# Varying a minibinder against a TRIM39-like E3 ligase

The binder covers a patch of strands and surrounding loops on a TRIM39-like E3 ubiquitin-protein ligase from catfish (Siluroidei). This surface combines hydrophobic side chains, a proline-rich loop and scattered charges. The binder, 63 residues long, meets it with two helices and a short tail.

Target sequence: MVTVCVFLSVDVTLDPDTAHPYLILSADGKQVTHGDTRQDLPDTPQRFNKCVCVLGKQSFSSGKFYYEVQVRGKTKWTLGVTRENINRKGEITGTHQDGFWTVILINENQYTACADPPVPLTLREKVETVGVFVDYEEGLVSFYDVKSSSHIYSFTGQSFTDKLYPCFSPCLNEGGKNSAPLIISPVLNTE

Starting binder: QSPEQAEEDAEAKARRERERPAMERLMRLYARLKREGRPENEELIEEIAREMLRLAWIVYMYA

Structure prediction before any mutation:
Amino acid sequence: MVTVCVFLSVDVTLDPDTAHPYLILSADGKQVTHGDTRQDLPDTPQRFNKCVCVLGKQSFSSGKFYYEVQVRGKTKWTLGVTRENINRKGEITGTHQDGFWTVILINENQYTACADPPVPLTLREKVETVGVFVDYEEGLVSFYDVKSSSHIYSFTGQSFTDKLYPCFSPCLNEGGKNSAPLIISPVLNTE
Amino acid sequence: QSPEQAEEDAEAKARRERERPAMERLMRLYARLKREGRPENEELIEEIAREMLRLAWIVYMYA
């Protein structure tokens, strides 16, 4: 358990105005899946139109922040933070140099931090809940396996100059094989 | 859905299917090299990881 980080918890909710039209968000803004039918949603500047991504509503421009995301049953996902002015249109390179500070699960057990070069991660157990911690002043984005209280990866020494937003992709559902949702954990429970 | 959007969706699907075999081959090669654990393969493993990440976005993230 990342006990100290829990006291810095932020109540993150998903921003439907940023969501790719294939993403289905729950009414409480806490769950996202990739659906089989494109929704008729406007192609606004803030909406992802290629990458099946969505942002959290909350932004960070100073201080320390923590949130937890349940990934149970998923074979693929991407989680982390992105800068406010990230390109939302077309193909995205998806590394920290482009303002994505993320970890990706590739096909059940292959975890990778999206650095350049990418950093393959060897984890002892399948992660069920990911903790994301940000220290804006220190240029730190850290990822934890909440169940085991284990450190997964940290982006260090980053130079943040923009607002940061939580970033989520459930990835494509692949005919149902990856249809379990990403679920943002409620803040009310610190245990 | 406009005809233009339907065409873009179909092209994205076609691209995912074109690239999937390469992604799957790289995943197998990666797993083998990691299992072998030879120090001389570390640079190759990094290059494979870069290509796997690039293909992962195409195959798993782009609709």
């Amino acid at each position: 358990m990342v006990t100290v980080c829990v006291f810095l918890s932020v109540d993150v909710t998903l921003d439907p105005d940023t969501a790719h039209p294939y993403l289905i968000l729950s009414a409480d803004g806490k769950q996202v899946t990739h659906g089989d039918t494109r929704q008729d949603l406007p192609d606004t500047p803030q909406r992802f139109n290629k990458c099946v991504c969505v942002l959290g509503k909350q932004s960070f421009s100073s201080g320390k922040f923590y949130y937890e995301v349940q990934v149970r049953g998923k074979t693929k996902w991407t989680l982390g933070v992105t800068r406010e002015n990230i390109n939302r249109k077309g193909e995205i390179t998806g590394t920290h140099q482009d303002g994505f500070w993320t970890v990706i699960l590739i096909n059940e057990n292959q975890y990778t931090a999206c650095a350049d070069p990418p950093v393959p991660l060897t984890l002892r157990e399948k992660v069920e809940t990911v903790g994301v911690f940000v220290d804006y002043e220190e240029g730190l984005v850290s990822f934890y396996d909440v169940k085991s209280s284990s450190h997964i990866y940290s982006f260090t020494g980053q130079s943040f100059t923009d607002k940061l937003y939580p970033c989520f992709s459930p990835c494509l559902n692949e005919g149902g094989k990856n249809s379990a949702p990403l679920i943002i954990s409620p803040v009310l429970n610190t245990e | 859905q406009s005809p233009e959007q339907a065409e873009e969706d179909a092209e994205a699907k076609a691209r995912r299917e074109r690239e999937r075999p390469a992604m799957e081959r790289l995943m197998r090669l990666y797993a083998r090299l990691k299992r072998e654990g030879r120090p001389e393969n570390e640079e190759l493993i990094e290059e494979i990881a870069r290509e796997m990440l690039r293909l992962a976005w195409i195959v798993y993230m782009y609709a």

All structures and effects described here are predictions from a structural model, plausible but not verified by measurement. Each mutant is built on and compared with the baseline, the best design so far, which is initially the starting binder.

1. A63L enlarges the binder's last residue, which rests against target Y22 and shares a backbone hydrogen bond with target K50. The mutation is expected to lower affinity. Leucine keeps those contacts and adds target H20, H34, V52 and L172. The extra contact brings no benefit, perhaps because a purely hydrophobic side chain suits this histidine-lined site poorly.

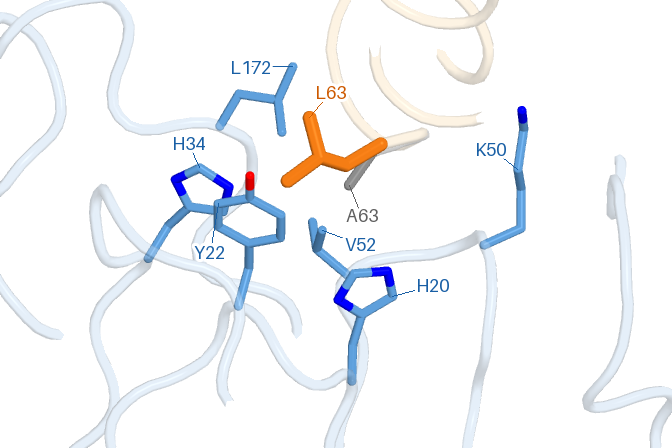
A63L among target H20, Y22, H34 and K50, with the old side chain gray, the new one orange and target residues blue. Throughout, dashed lines are the polar contacts of just the one model drawn; a bond that most other predictions lack is treated as absent in the text.

2. Q5E, M27T and L53W are made together. In the baseline, Q5 touches target R38, M27 touches target I106 and N107, and L53 lies on target C114 and P118. Introducing them is predicted to lower binding sharply. The mutant cannot be placed reliably on the target, so its contacts offer no explanation, and this result alone singles out none of the mutations.

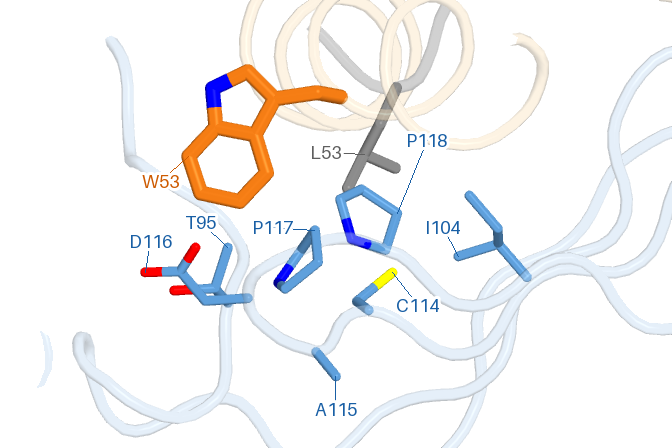
L53W with target I104, C114 and P118.

3. D9W replaces a first-helix aspartate that hydrogen-bonds to target Y22 and forms a salt bridge with target R38. Should it be made, modelled recognition of the target will continue essentially unaltered. Tryptophan gives up both polar interactions and leans on target Y22, suggesting that they are dispensable or that ring packing compensates. The baseline keeps D9.

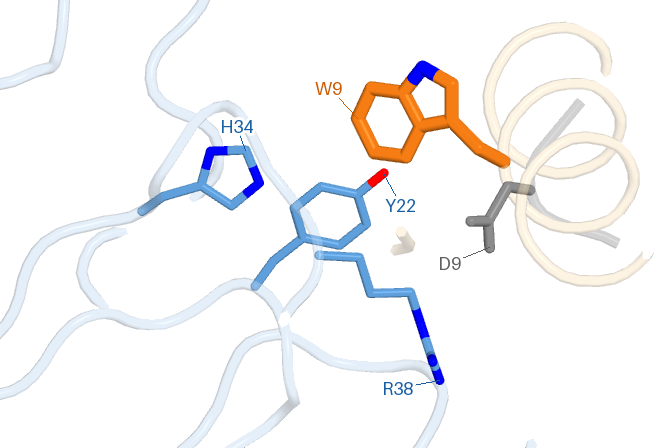
D9W beside target Y22, H34 and R38.

4. Y62R changes a tail residue that contacts target K50 and E91 and hydrogen-bonds to the backbone of target I92. It is expected to leave affinity intact and is not kept. Arginine trades the hydrogen bond for a salt bridge with target E91, but also brings positive charge near target K50. These effects may cancel.

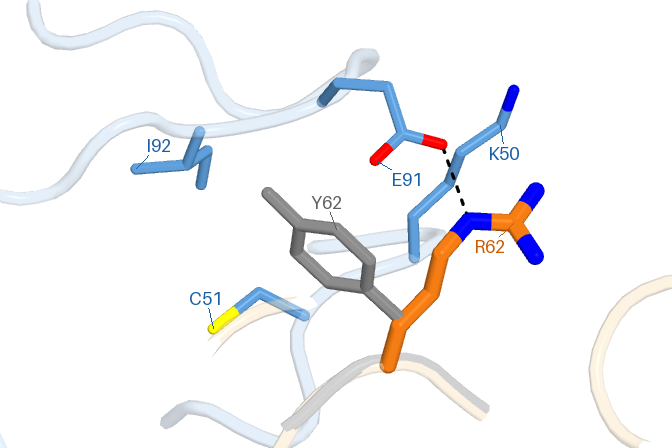
Y62R with target K50, C51, E91 and I92.

5. R16E reverses the charge of a first-helix residue lying against target L172. Introducing it is predicted to lower binding. The glutamate sits near target E174, and neighboring binder R15 loses its salt bridge to target E91. Repulsion from the acidic target loop is a likely cause.

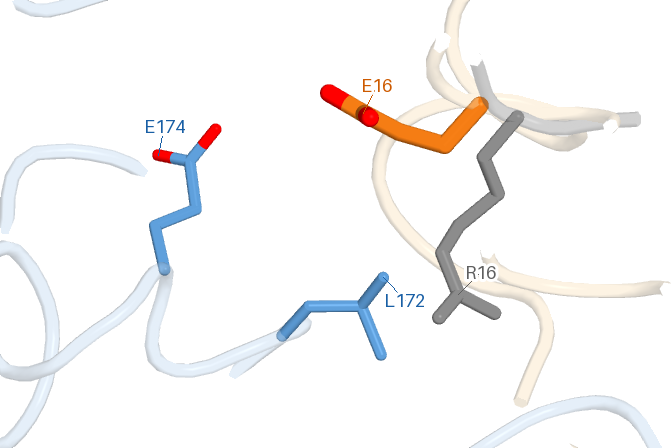
R16E near target L172 and E174.

6. Q5E is now made alone, where the start of the first helix meets target R38. With this change, computed recognition stays about the same, and the baseline stands. Glutamate still touches the arginine without forming a salt bridge. The large loss in mutant 2 therefore probably comes from M27T, L53W or both.

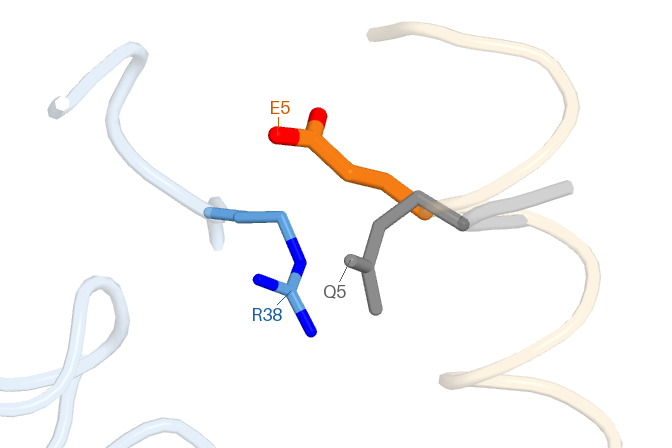
Q5E next to target R38.

7. W57I removes a large second-helix ring that presses against target C51, G94 and F100. This mutation is expected to raise affinity, and it enters the baseline. Isoleucine only grazes target C51, I92, T93 and G94, while binder L53 gains contact with target I104 and binder Y60 with target C171. A smaller side chain may let the helix settle more comfortably against the target.

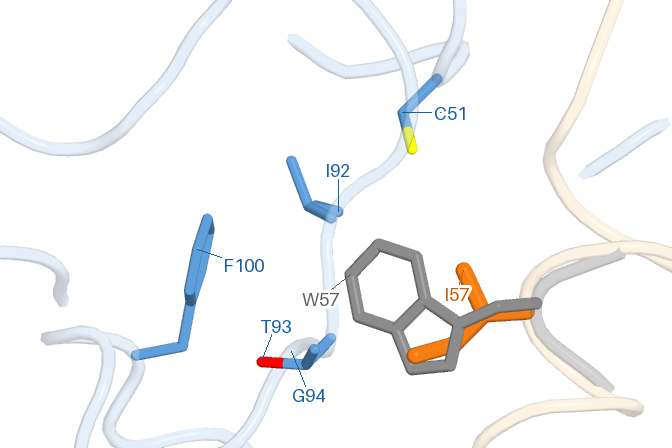
W57I among target C51, I92, T93, G94 and F100.

8. M27N puts a short polar side chain where the first helix covers target I106 and N107. Introducing it is predicted to lower binding greatly, and no dependable bound arrangement emerges. Methionine probably supplies needed hydrophobic cover for target I106. That reading also fits mutant 2, which carries a short, polar threonine here.

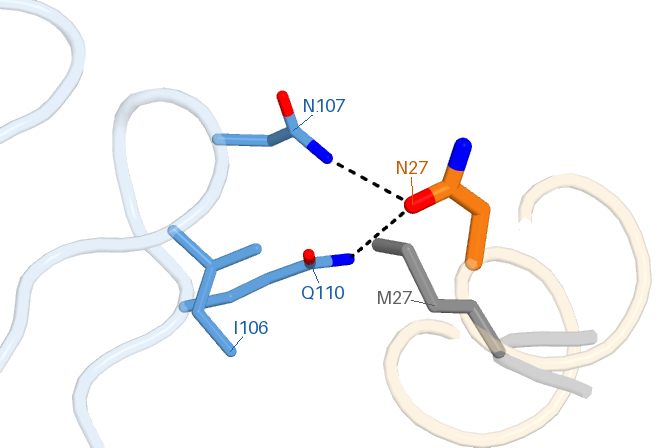
M27N with target I106, N107 and Q110.

9. Y60N shrinks a second-helix residue that contacts target K76, I106 and C171 and shares a backbone hydrogen bond with target L172. Should it be made, predicted recognition will improve, so it joins W57I in the baseline. Asparagine preserves the backbone bond and adds hydrogen bonds to target K76 and the backbone of target I106. A compact side chain seems to fit against these strands better than a ring, and the new bonds may help.

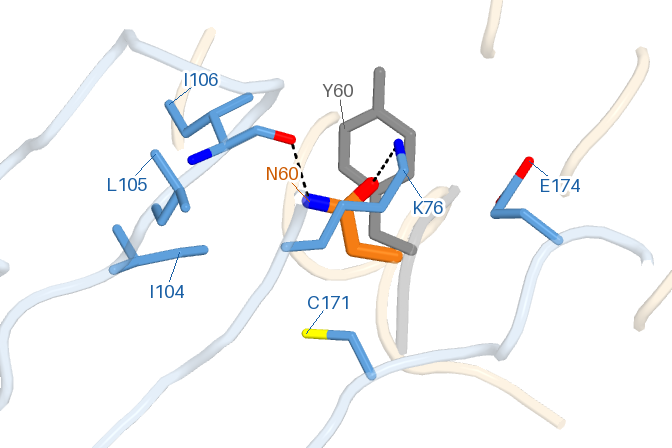
Y60N with target K76, I106 and C171.

10. M61D places a charge at the end of the second helix, where methionine touches target T78 and C171 and pairs its backbone with that of target V52. It is expected to leave affinity intact and is not carried forward. Aspartate retains the backbone bond, touches target C51 and hydrogen-bonds to target S169. The main chain may matter more here than the side chain.

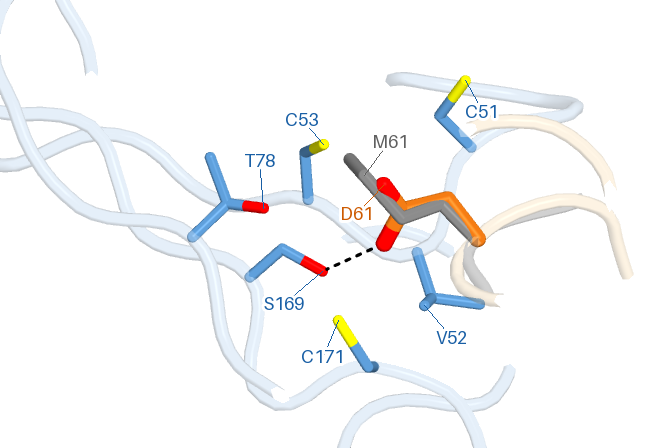
M61D among target C51, V52, T78, S169 and C171.

11. R50F replaces a second-helix arginine that forms a salt bridge with target D116 and lies along target P117 and P118. Introducing it is predicted to leave binding much as it is, so R50 stays. Phenylalanine rests on the same residues without the charge pair, suggesting that covering this proline-rich loop is enough.

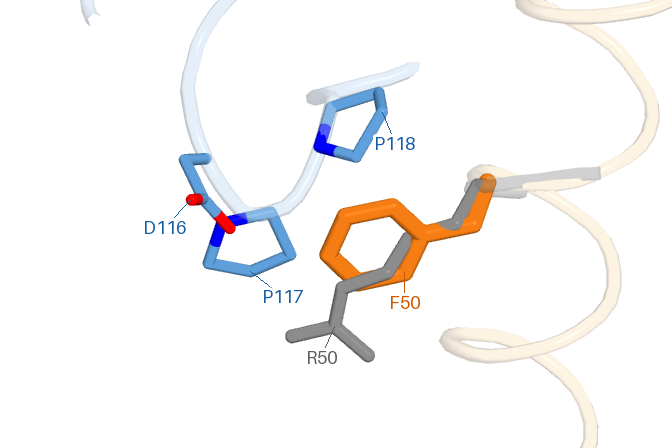
R50F against target D116, P117 and P118.

12. D9K, I57V and N60V are combined. Binder D9 bonds to target Y22 and R38, I57 brushes target I92 through G94, and N60 hydrogen-bonds to target K76, I106 and L172. Should all three be made, modelled recognition will be about the same, and none is kept. Lysine bonds to the backbone of target D36, and binder V57 makes only light contact. Binder V60 rests on target K76, I106 and C171 and keeps the backbone bond to target L172. Unless the mutations offset one another, small size may count for more than polarity at position 60.

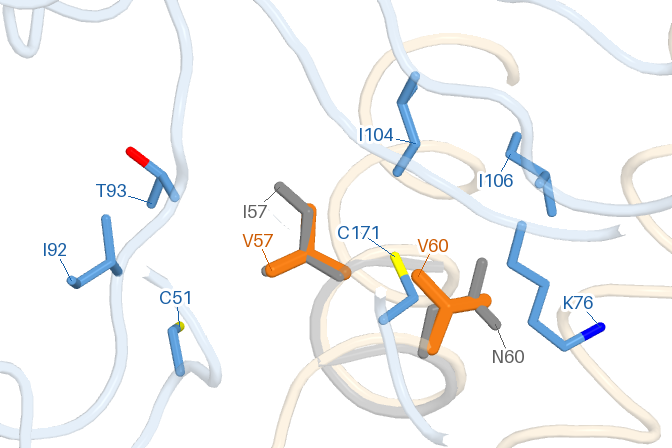
N60V and I57V with target C51, K76, I92, T93, I106 and C171.

13. N60H exchanges the asparagine that bonds to target K76 and the I106 backbone for an aromatic residue. It is expected to lower affinity. Histidine still touches target K76 and keeps the backbone bond to target L172, but the other hydrogen bonds vanish, and binder M27 loses contact with target I106 and Q110. As with tyrosine, a ring may be awkward to accommodate here.

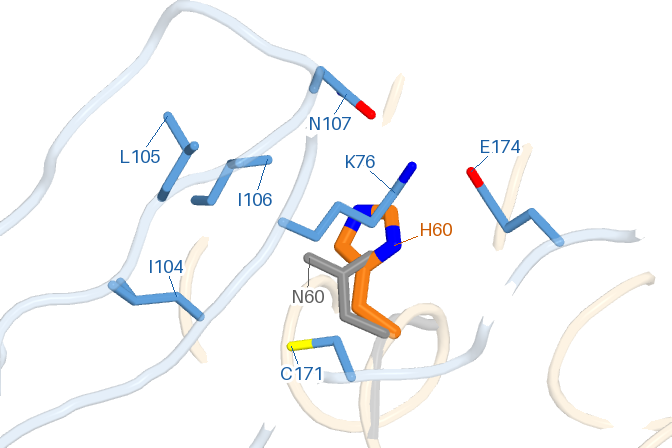
N60H with target K76, I106, N107 and C171.

14. D9E lengthens the acidic side chain that engages target Y22 and R38. Introducing it is predicted to leave binding intact, and the baseline is unchanged. Glutamate reproduces the hydrogen bond and salt bridge, although binder A63 slips off target Y22. Taken with tryptophan and lysine, it suggests that position 9 is permissive.

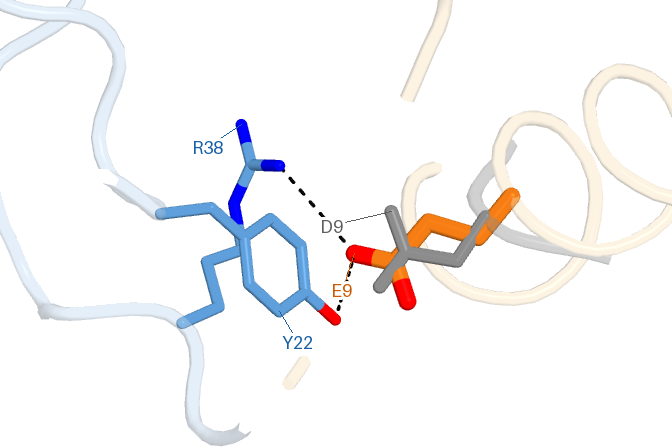
D9E beside target Y22 and R38.

15. R50V, L53M and A63E alter the second helix and tail. Binder R50 covers target D116 through P118, L53 sits on target I104, C114 and P118, and A63 meets target Y22 and K50. With these changes, computed recognition continues about unaltered, and the set is not adopted. Valine retains only target P118, methionine retains target C114 and P118, and glutamate reaches target H20 and V52 and hydrogen-bonds to target H34. Gains at the tail could be balancing losses along the helix, or each change may simply be tolerated.

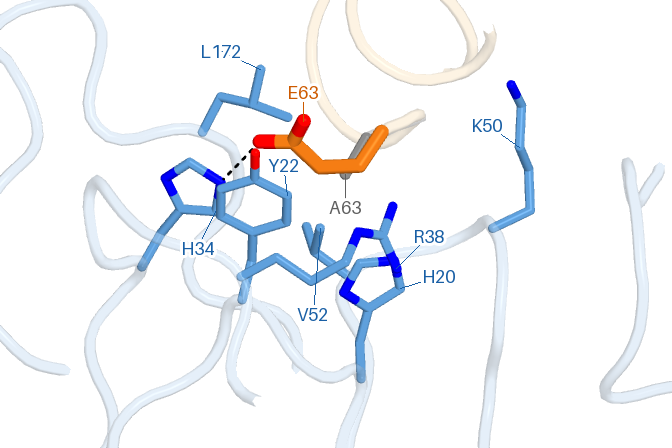
A63E among target H20, Y22, H34, K50 and V52.

16. M23E puts a charge on the first helix, where methionine makes only glancing contact with target I106. It is expected to lower affinity severely. Glutamate finds no lasting partner, while binder Q5 loses target R38 and binder D9 loses target Y22. The slight original contact does not explain so large an effect. A charge here may disturb the binder's own packing or shift its first helix.

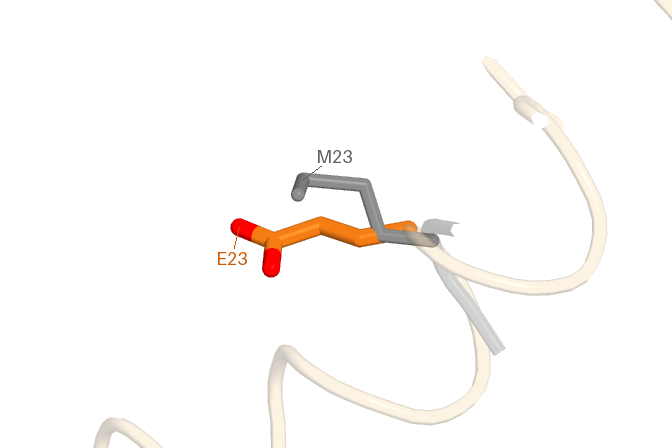
M23E with the old binder laid onto the new pose, and no target residue near enough to draw.

17. E46Y, L53W and Y62Q come together. Binder E46 touches target P117, L53 lies on target I104, C114 and P118, and Y62 contacts target K50, C51, E91 and I92. Introducing them is predicted to lower binding steeply. Tyrosine stays on target P117, tryptophan spreads to target T93, G94 and T112, and glutamine loses the hydrogen bond to target I92. Binder N60 also loses its bond to target I106. Since mutant 2 shares L53W, a bulky ring wedging the helix away is a plausible cause, though no mutant isolates it.

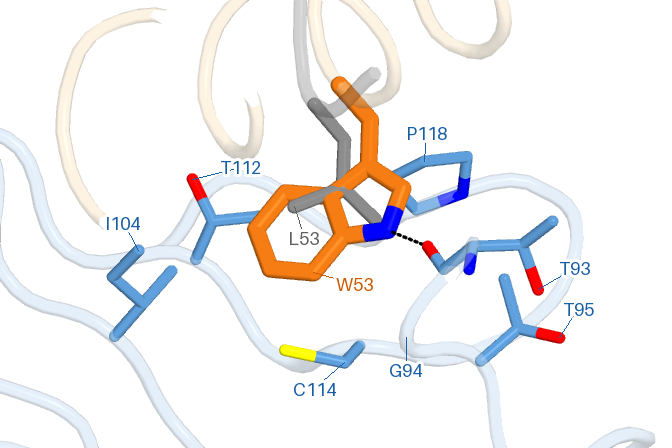
L53W among target T93, G94, I104, T112, C114 and P118.

18. I45M, M52I and A63Q change two second-helix residues with no persistent target contact, plus the alanine beside target Y22 and K50. Should they be made, predicted recognition will improve, and all three enter the baseline. Binder M45 remains out of steady contact, I52 skims target I106, and Q63 adds contact with target H20 and L172 and a hydrogen bond to target H34. Binder K34 also gains a hydrogen bond to target T122. Glutamine may offer the polar partner that leucine cannot, but the credit belongs to the set.

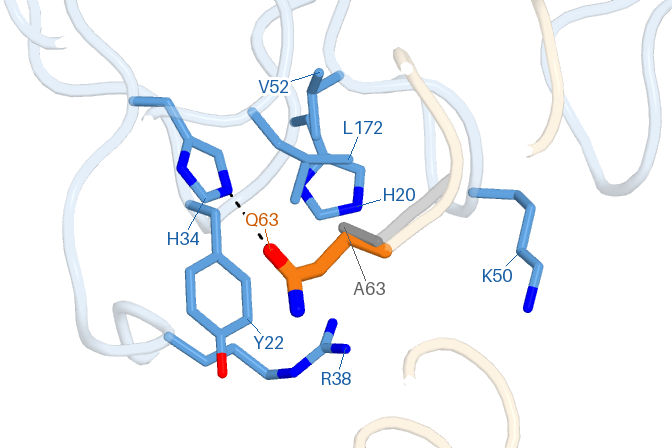
A63Q among target H20, Y22, H34, K50 and L172.

The best design overall is mutant 18, which carries I45M, M52I, W57I, Y60N and A63Q. It is predicted to bind far better than the starting binder, and its interface is modelled with confidence.

Final binder: QSPEQAEEDAEAKARRERERPAMERLMRLYARLKREGRPENEELMEEIAREILRLAIIVNMYQ

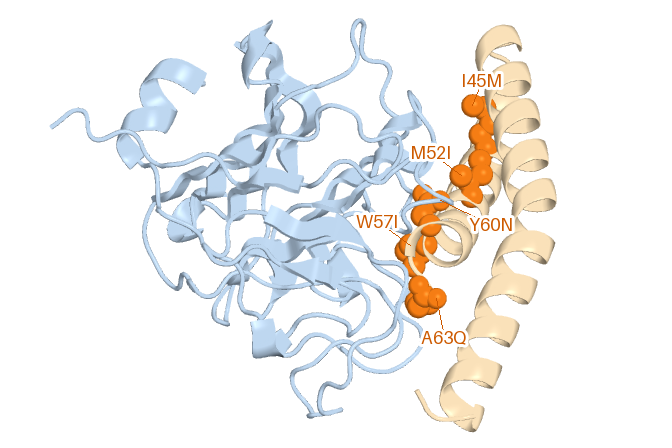
The final complex, with the target pale blue, the binder pale orange and side chains that differ from the start as orange spheres.

The predictions favor a hydrophobic center, with binder M23 and M27 over target I106 and a medium-sized side chain such as leucine at binder position 53 against target I104, C114 and P118. Farther along that helix, they favor compact residues: isoleucine at 57 and asparagine at 60, with valine apparently tolerated at both. Backbone hydrogen bonds from binder positions 60, 61 and 63 to target L172, V52 and K50 persist across side-chain changes. At binder position 63, a polar residue that reaches target H34 looks suitable, though the evidence comes only from combined mutations.

Binder positions 5, 9, 50, 61 and 62 accept quite different chemistry with little predicted effect. What the predictions disfavor in the binder is negative charge at 16 or 23, a short polar residue at 27, rings at 57 and 60, leucine at 63 and, probably, tryptophan at 53.